The target is a HECT domain-containing protein from the zebra mussel, Dreissena polymorpha, and the sequence used may be just one of its domains. The site is a helical face with neighbouring loops and strands, and the binder is a nanobody. All structures are computed, and every verdict on binding comes from prediction rather than measurement.

Target sequence: MIILKAVFSENGSNRQTLEKDVYAIFVKYVREVASGRRGSVSLGHILQFATGTDEEPMLGFSIHPSIEFVEVQANSSFIPTANTCINCMKLPRPSLEVKLPADTELFSLYDYAFMNSFYGLI

Starting nanobody: QVQLVESGGGLVQAGGSLRLSCTASGRTIDDDDLAWFRQAPGKEREFLATVKASTGRTYYMDSVKGRFTISRDKGKNTVYLQMDSLKPEDTAVYYCTALDLSGPPKFYWGQGTQVTVSS

Predicted structure:
Amino acid sequence: MIILKAVFSENGSNRQTLEKDVYAIFVKYVREVASGRRGSVSLGHILQFATGTDEEPMLGFSIHPSIEFVEVQANSSFIPTANTCINCMKLPRPSLEVKLPADTELFSLYDYAFMNSFYGLI
Amino acid sequence: QVQLVESGGGLVQAGGSLRLSCTASGRTIDDDDLAWFRQAPGKEREFLATVKASTGRTYYMDSVKGRFTISRDKGKNTVYLQMDSLKPEDTAVYYCTALDLSGPPKFYWGQGTQVTVSS
């Protein structure tokens, strides 16, 4: 389905619970993209955001693409970021101070992030 | 405190044009990625258009591509949305945003301006 592997905190941790909450919404978003329901956003955009390429290389990735979770700070937002040198997408998770917004608000931020993955491209 | 204030909204006939402005105070947005979103009643918030600070490149969602143009004036700390060939389905509250990526990502949002397109 999606080749990005989520890296969770330790089983039973409060961090993992928060990570799984946002990951479930991300998976829902990816299903919407795969079905064509997110308009202009494609699976290729998501892969390009995380890795810098819009399709898997013939020989695969030397560093397997991954999702890392980052705590959202009180003064920051839920917009994803990436380190394409290591094929890592950083997905903000809620904190005690900053709760997860509605799914549809997250989806609009994801549309913005993934359509604008030109941070690493010309 | 950082504030983004939108203006230029209003009532316009289908096929018409409007230019929205958004002026920041409390910080310069010269180095921010800038964007416009909208939300129609009963609908989810929709990303529309963005301009990247470092390259000046623009990106548009298909719903507005070819009709809307985002631009900026660094001298006035202002971002614009030129909206042409307006349709009734463009009726919404329009929000400007500035994204500060110098540290953890921080979105600044405007309060919104109403655009109403009559048939």

Numbering is sequential along each chain, not by an antibody scheme. In the starting design, the first current lead, binder A35, F37, F47, T50, L99 and F107 surround target Y112. Binder E44 forms a salt bridge with target R38, while binder D62 and P105 hydrogen-bond to target S40 and S77, respectively.

## Mutant 1: position 30

The first replacement is D to N at position 30, a CDR1 residue with no steady target contact. Predicted binding is essentially unchanged, and the current lead stays. The asparagine finds no partner either, so the charge probably matters little, although binder F47 gains contact with target M115.

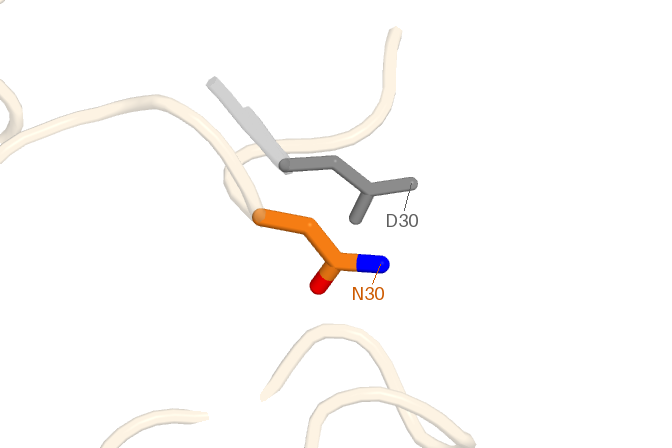
D to N at position 30, with the old side chain gray, the new one orange, and no target residue (blue in these close-ups) near enough to draw. Dashes in these pictures mark polar contacts in a single prediction; the text counts only contacts that most of the models share.

## Mutant 2: position 102

Next comes S to R at position 102 in CDR3, where serine has no lasting contact with the target. The modelled interaction holds about level, so the replacement is not kept. Arginine also stays clear of the target, presumably facing solvent.

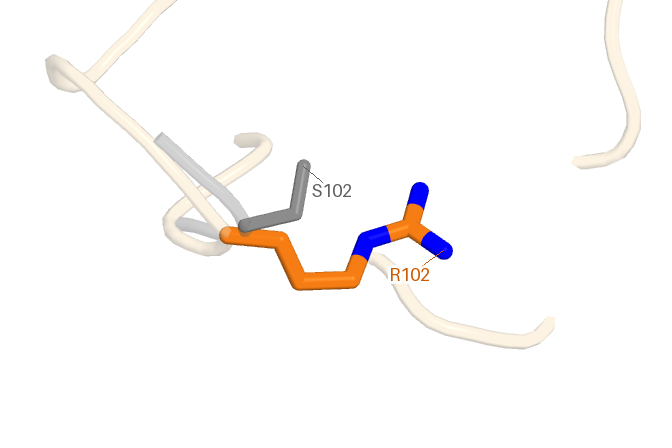
S to R at position 102, with no target residue close enough to show.

## Mutant 3: position 52

In CDR2, the lysine changed by K to S at position 52 only grazes target F118. By the model, this mutant is far less likely to bind, and it is dropped. It cannot be docked with confidence, an effect that so faint a contact does not explain.

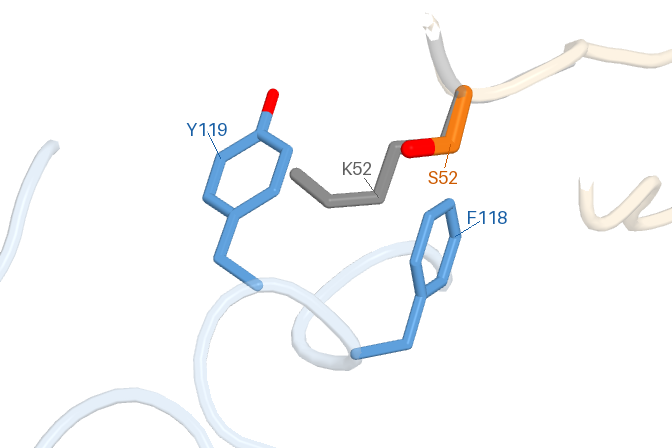
K to S at position 52, laid onto the earlier pose beside target F118 and Y119.

## Mutant 4: position 52

K to L at position 52 puts a hydrophobic side chain in place of the same lysine at the edge of target F118. Predicted binding is greatly reduced, and lysine stays. Again no reliable pose emerges, so a nearby aromatic ring is evidently not enough to make leucine useful.

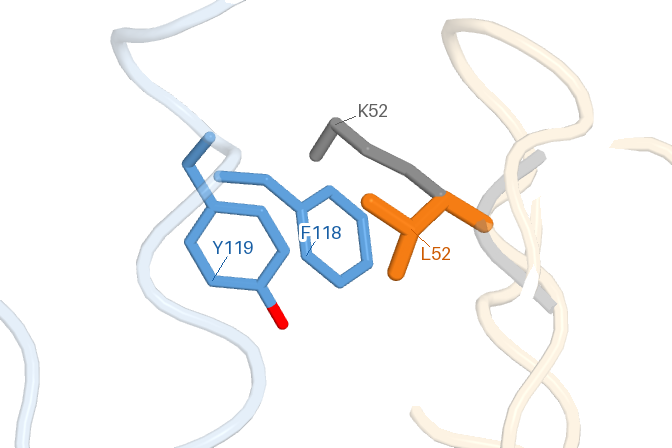
K to L at position 52, overlaid on the earlier pose near target F118 and Y119.

## Mutant 5: position 33

D to E at position 33 lengthens a CDR1 side chain that brushes target Y112. The modelled interaction gets much weaker, and the mutant is set aside. Its placement is uncertain. Since the charge is conserved, the extra length may be hard to accommodate.

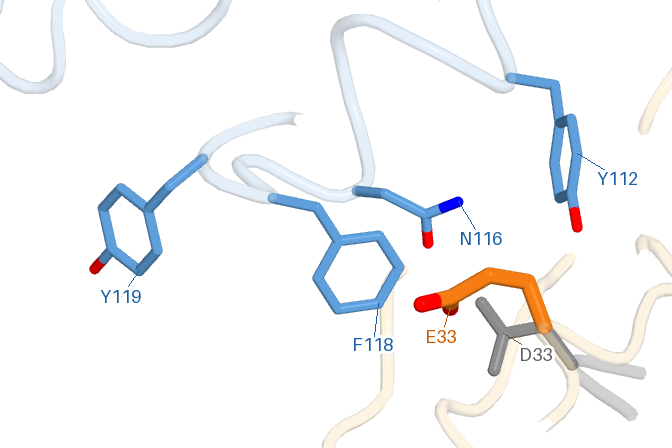
D to E at position 33, with target Y112, N116, F118 and Y119.

## Mutant 6: position 35

A to V at position 35 enlarges a CDR1 residue lying against target Y112. Predicted binding falls sharply, so alanine remains. Valine still touches Y112, but that tyrosine loses its packing with binder F37 and its hydrogen bond to binder T50. The two added methyl groups probably nudge the ring out of its seat.

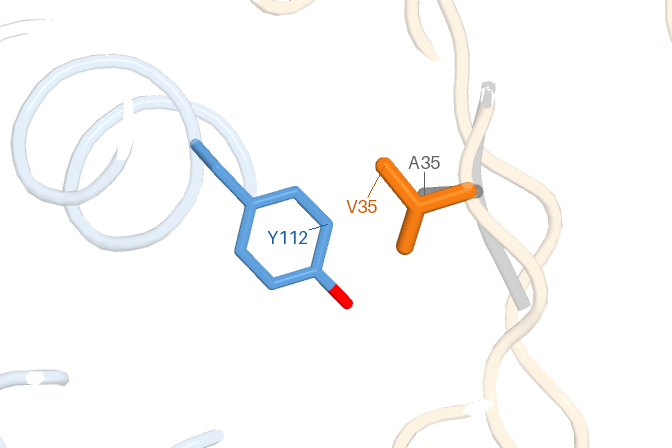
A to V at position 35, next to target Y112.

## Mutant 7: positions 52 and 107

This mutant combines K to L at position 52, at the fringe of target F118, with F to I at position 107, where the CDR3 phenylalanine contacts target S77, I79, L109 and Y112. It is much less likely to bind, by the model, and is discarded. No dependable pose is found. Leucine 52 alone has a similar effect, so isoleucine cannot be judged here.

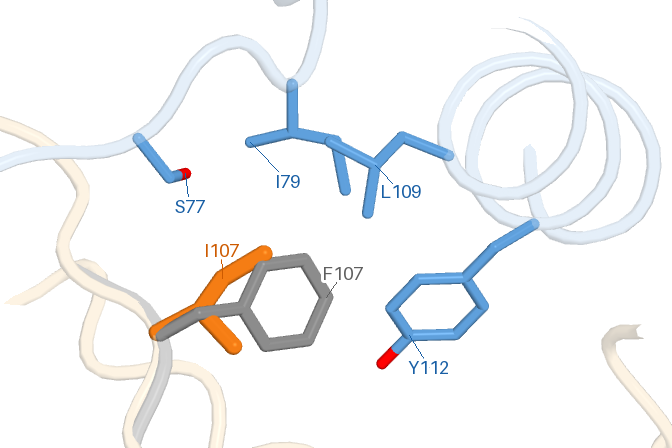
F to I at position 107, laid onto the earlier pose among target S77, I79, L109 and Y112.

## Mutant 8: position 59

Y to T at position 59 shrinks a CDR2 residue resting on target N116. The modelled interaction gets stronger, and this mutant becomes the current lead. Threonine packs against target M115, as binder F47 now does too. A compact side chain with a methyl group plausibly fits beside the methionine better than a large ring does.

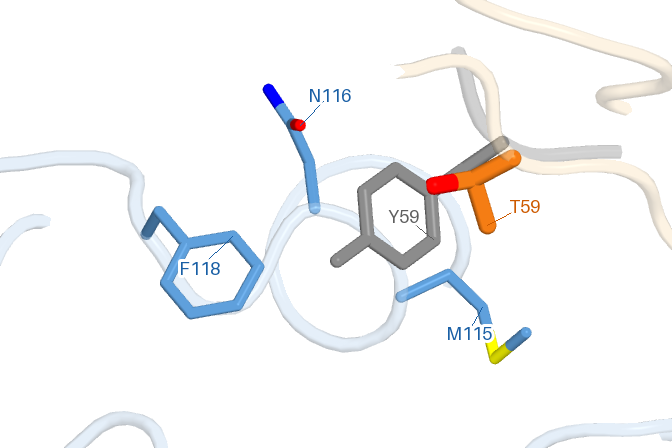
Y to T at position 59, with target M115, N116 and F118.

## Mutant 9: position 54

S to T at position 54 alters a CDR2 residue without a regular partner on the target. Predicted binding hardly moves, and serine is retained. Threonine makes no steady contact either, so its extra methyl likely has nothing to pack against.

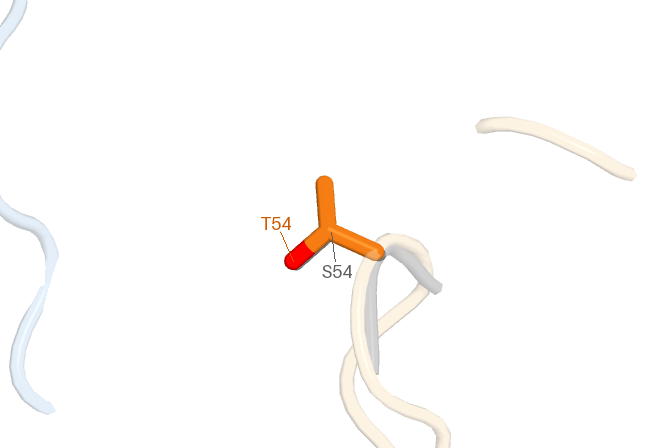
S to T at position 54, too far from the target for any of its residues to appear.

## Mutant 10: positions 52 and 107

Here K to S at position 52 accompanies F to L at position 107. In the current lead, the lysine skims target N116, F118 and Y119, and the phenylalanine packs on target I79, L109 and Y112. Predicted binding is improved, and both replacements enter the current lead.

Serine has no steady contact, while the backbone of binder L107 hydrogen-bonds to target S77. Binder L101 gains target L121, and binder K106 gains target S76, suggesting that CDR3 resettles. Neither replacement can take the credit alone. Serine 52 sharply reduces predicted binding in mutant 3, so its effect apparently depends on the residues at 59, 107 or both.

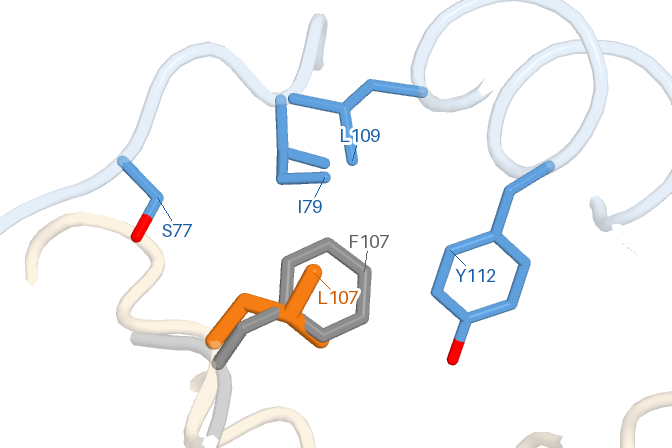
F to L at position 107, with target S77, I79, L109 and Y112.

## Mutant 11: position 99

L to F at position 99 changes a CDR3 leucine nestled among target I79, Y112 and F118. The model makes this mutant far less likely to bind, so leucine stays. No convincing complex forms, probably because a rigid ring is too bulky for the space leucine fills.

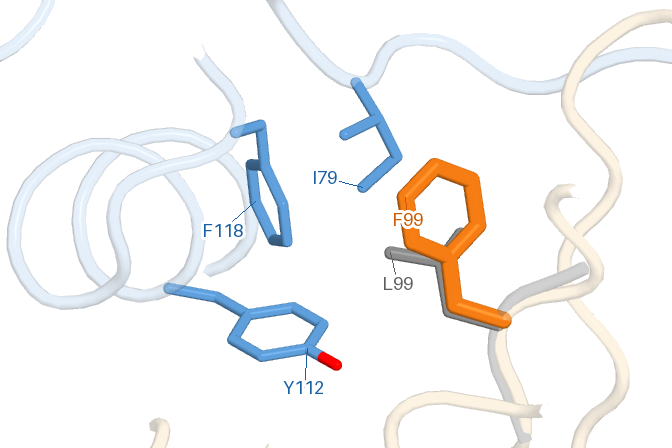
L to F at position 99, overlaid on the earlier pose with target I79, Y112 and F118.

## Mutant 12: positions 101 and 107

L to R at position 101 replaces a CDR3 leucine lying on target F118 and L121, and L to I at position 107 replaces the one bonded to target S77. Predicted binding is about the same, and neither is kept. Arginine has no steady contact, whereas isoleucine preserves the backbone bond and packs on target S77 and Y112. A loss and a gain may cancel, or both may be minor.

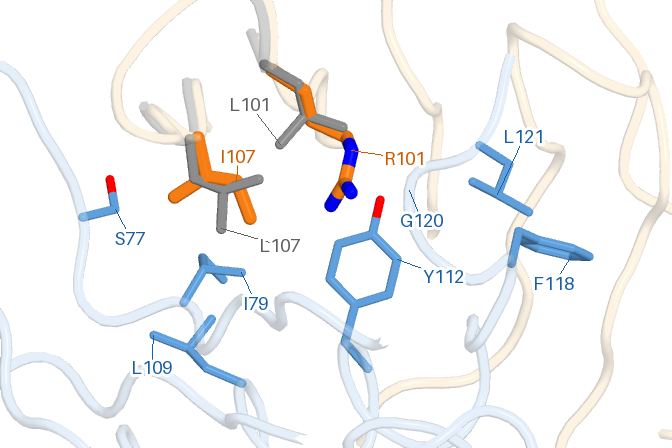
L to R at position 101 and L to I at position 107, with target residues including S77, Y112, F118 and L121.

## Mutant 13: positions 35 and 101

A to L at position 35, against target Y112, is paired with L to Y at position 101, against target F118 and L121. The modelled interaction becomes far weaker, and the current lead stands. The mutant has no trustworthy pose. Crowding at 35 would agree with mutant 6, but the tyrosine may also contribute.

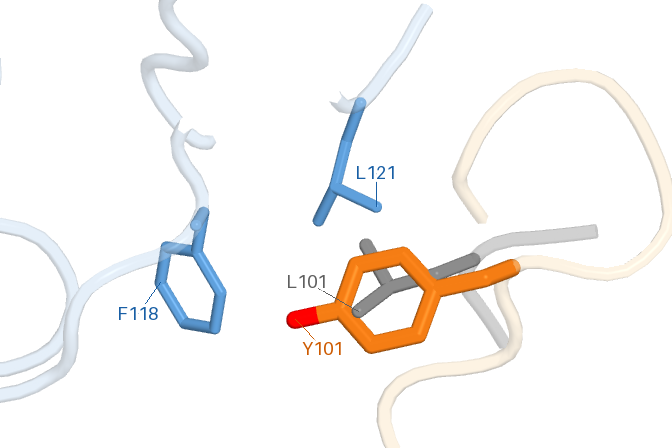
L to Y at position 101, laid onto the earlier pose near target F118 and L121.

## Mutant 14: positions 34 and 107

The replacements are L to R at position 34, a CDR1 residue just reaching target Y112, and L to K at position 107, whose backbone bonds to target S77. Predicted binding drops steeply, and both are rejected. The nanobody docks differently, with lysine on target I122 and arginine lacking a steady partner. Either charge could disturb the hydrophobic packing around Y112.

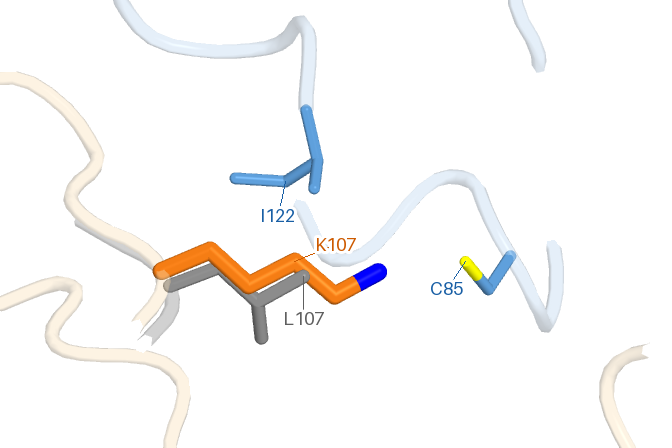
L to K at position 107, with the old binder laid onto the new pose near target C85 and I122.

## Mutant 15: position 59

T to Y at position 59 restores the original residue where threonine contacts target M115. The modelled interaction gets weaker, so threonine stays. Tyrosine only grazes target M115 and N116, and binder T50 loses its hydrogen bond to target Y112. Together with mutant 8, this suggests that the smaller residue sits better here.

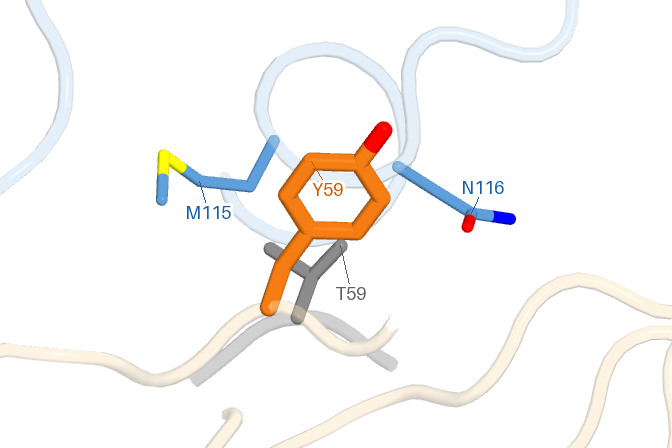
T to Y at position 59, beside target M115 and N116.

## Mutant 16: positions 103 and 106

In CDR3, G to L at position 103 changes a residue with no steady contact, and K to T at position 106 changes one touching target S76. This mutant is less likely to bind, by the model, and is not adopted. Leucine reaches target I122, threonine hydrogen-bonds to the backbone of target N75, and binder P104 meets target S76. However, binder L107 loses its bond to target S77. Either replacement may reshape the loop at a cost that outweighs the new contacts.

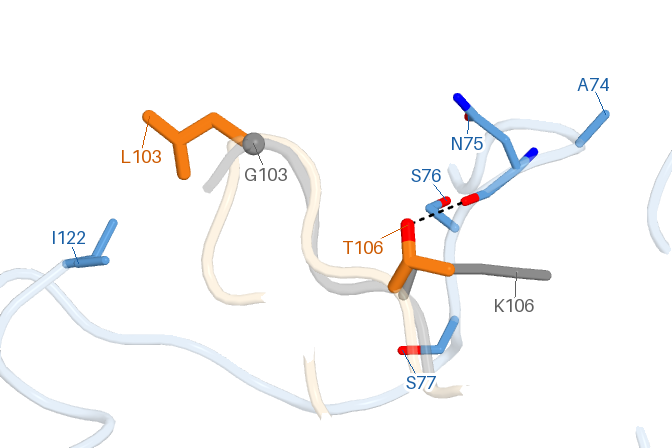
G to L at position 103 and K to T at position 106, with target A74, N75, S76, S77 and I122.

## Mutant 17: position 50

T to S at position 50 removes a methyl from a CDR2 residue that hydrogen-bonds to target Y112 and packs on both it and target N116. Predicted binding is improved, making this the current lead. Serine still touches Y112 but hydrogen-bonds to N116 instead, perhaps because its hydroxyl can turn more freely. The gain comes despite binder D33 losing its bond to N116, and binder L101 and K106 losing target L121 and S76.

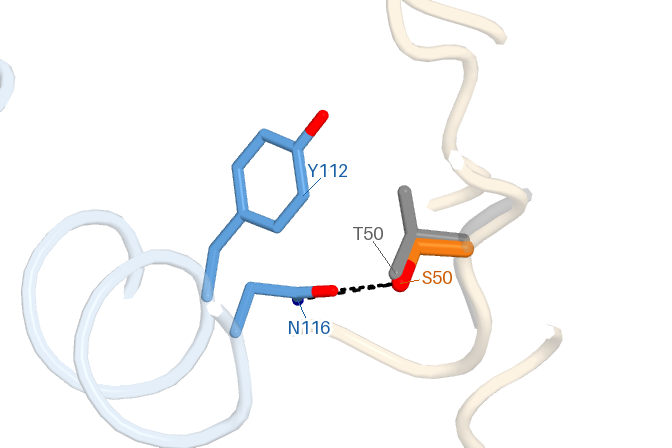
T to S at position 50, with target Y112 and N116.

## The final design

Mutant 17 is the best design overall, carrying S50, S52, T59 and L107. Its modelled interaction is much stronger than that of the starting nanobody, and its interface is predicted with confidence.

Final sequence: QVQLVESGGGLVQAGGSLRLSCTASGRTIDDDDLAWFRQAPGKEREFLASVSASTGRTTYMDSVKGRFTISRDKGKNTVYLQMDSLKPEDTAVYYCTALDLSGPPKLYWGQGTQVTVSS

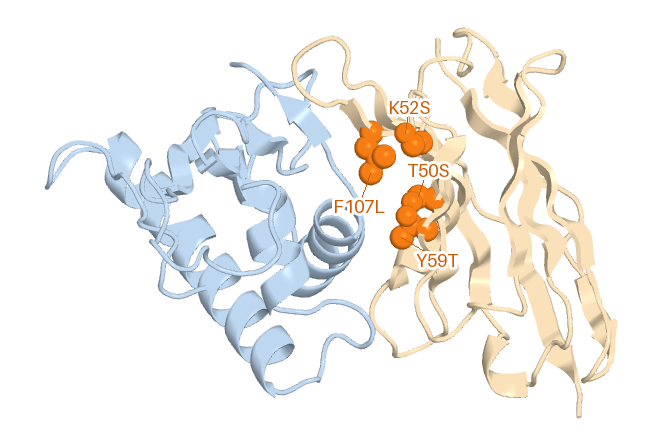
The final complex, with the target pale blue, the binder pale orange and the side chains that differ from the start as orange spheres.

The predictions favor a close fit around target Y112, supplied by binder A35, F37, F47, S50 and L99. They prefer alanine at 35 and leucine at 99, which also spans target I79 and F118. Small hydroxyl-bearing residues suit CDR2, with serine at 50 bonding to target N116 and threonine at 59 joining binder F47 and M61 on target M115. Leucine or isoleucine at 107 is compatible with a backbone bond to target S77, which binder P105 also holds.

Polar framework contacts complete the modelled interface, although no mutant tests them. Binder E44 and R45 form salt bridges with target R38 and E105, and binder D62 hydrogen-bonds to target S40.

The predictions argue against extra bulk at binder positions 33, 35, 59 and 99, against leucine at 52 in the backgrounds tried, and against positive charges at 34 and 107 together. Serine at 52 is favored only in the company of T59 and L107, while the replacements tried at 30, 54 and 102 make little predicted difference.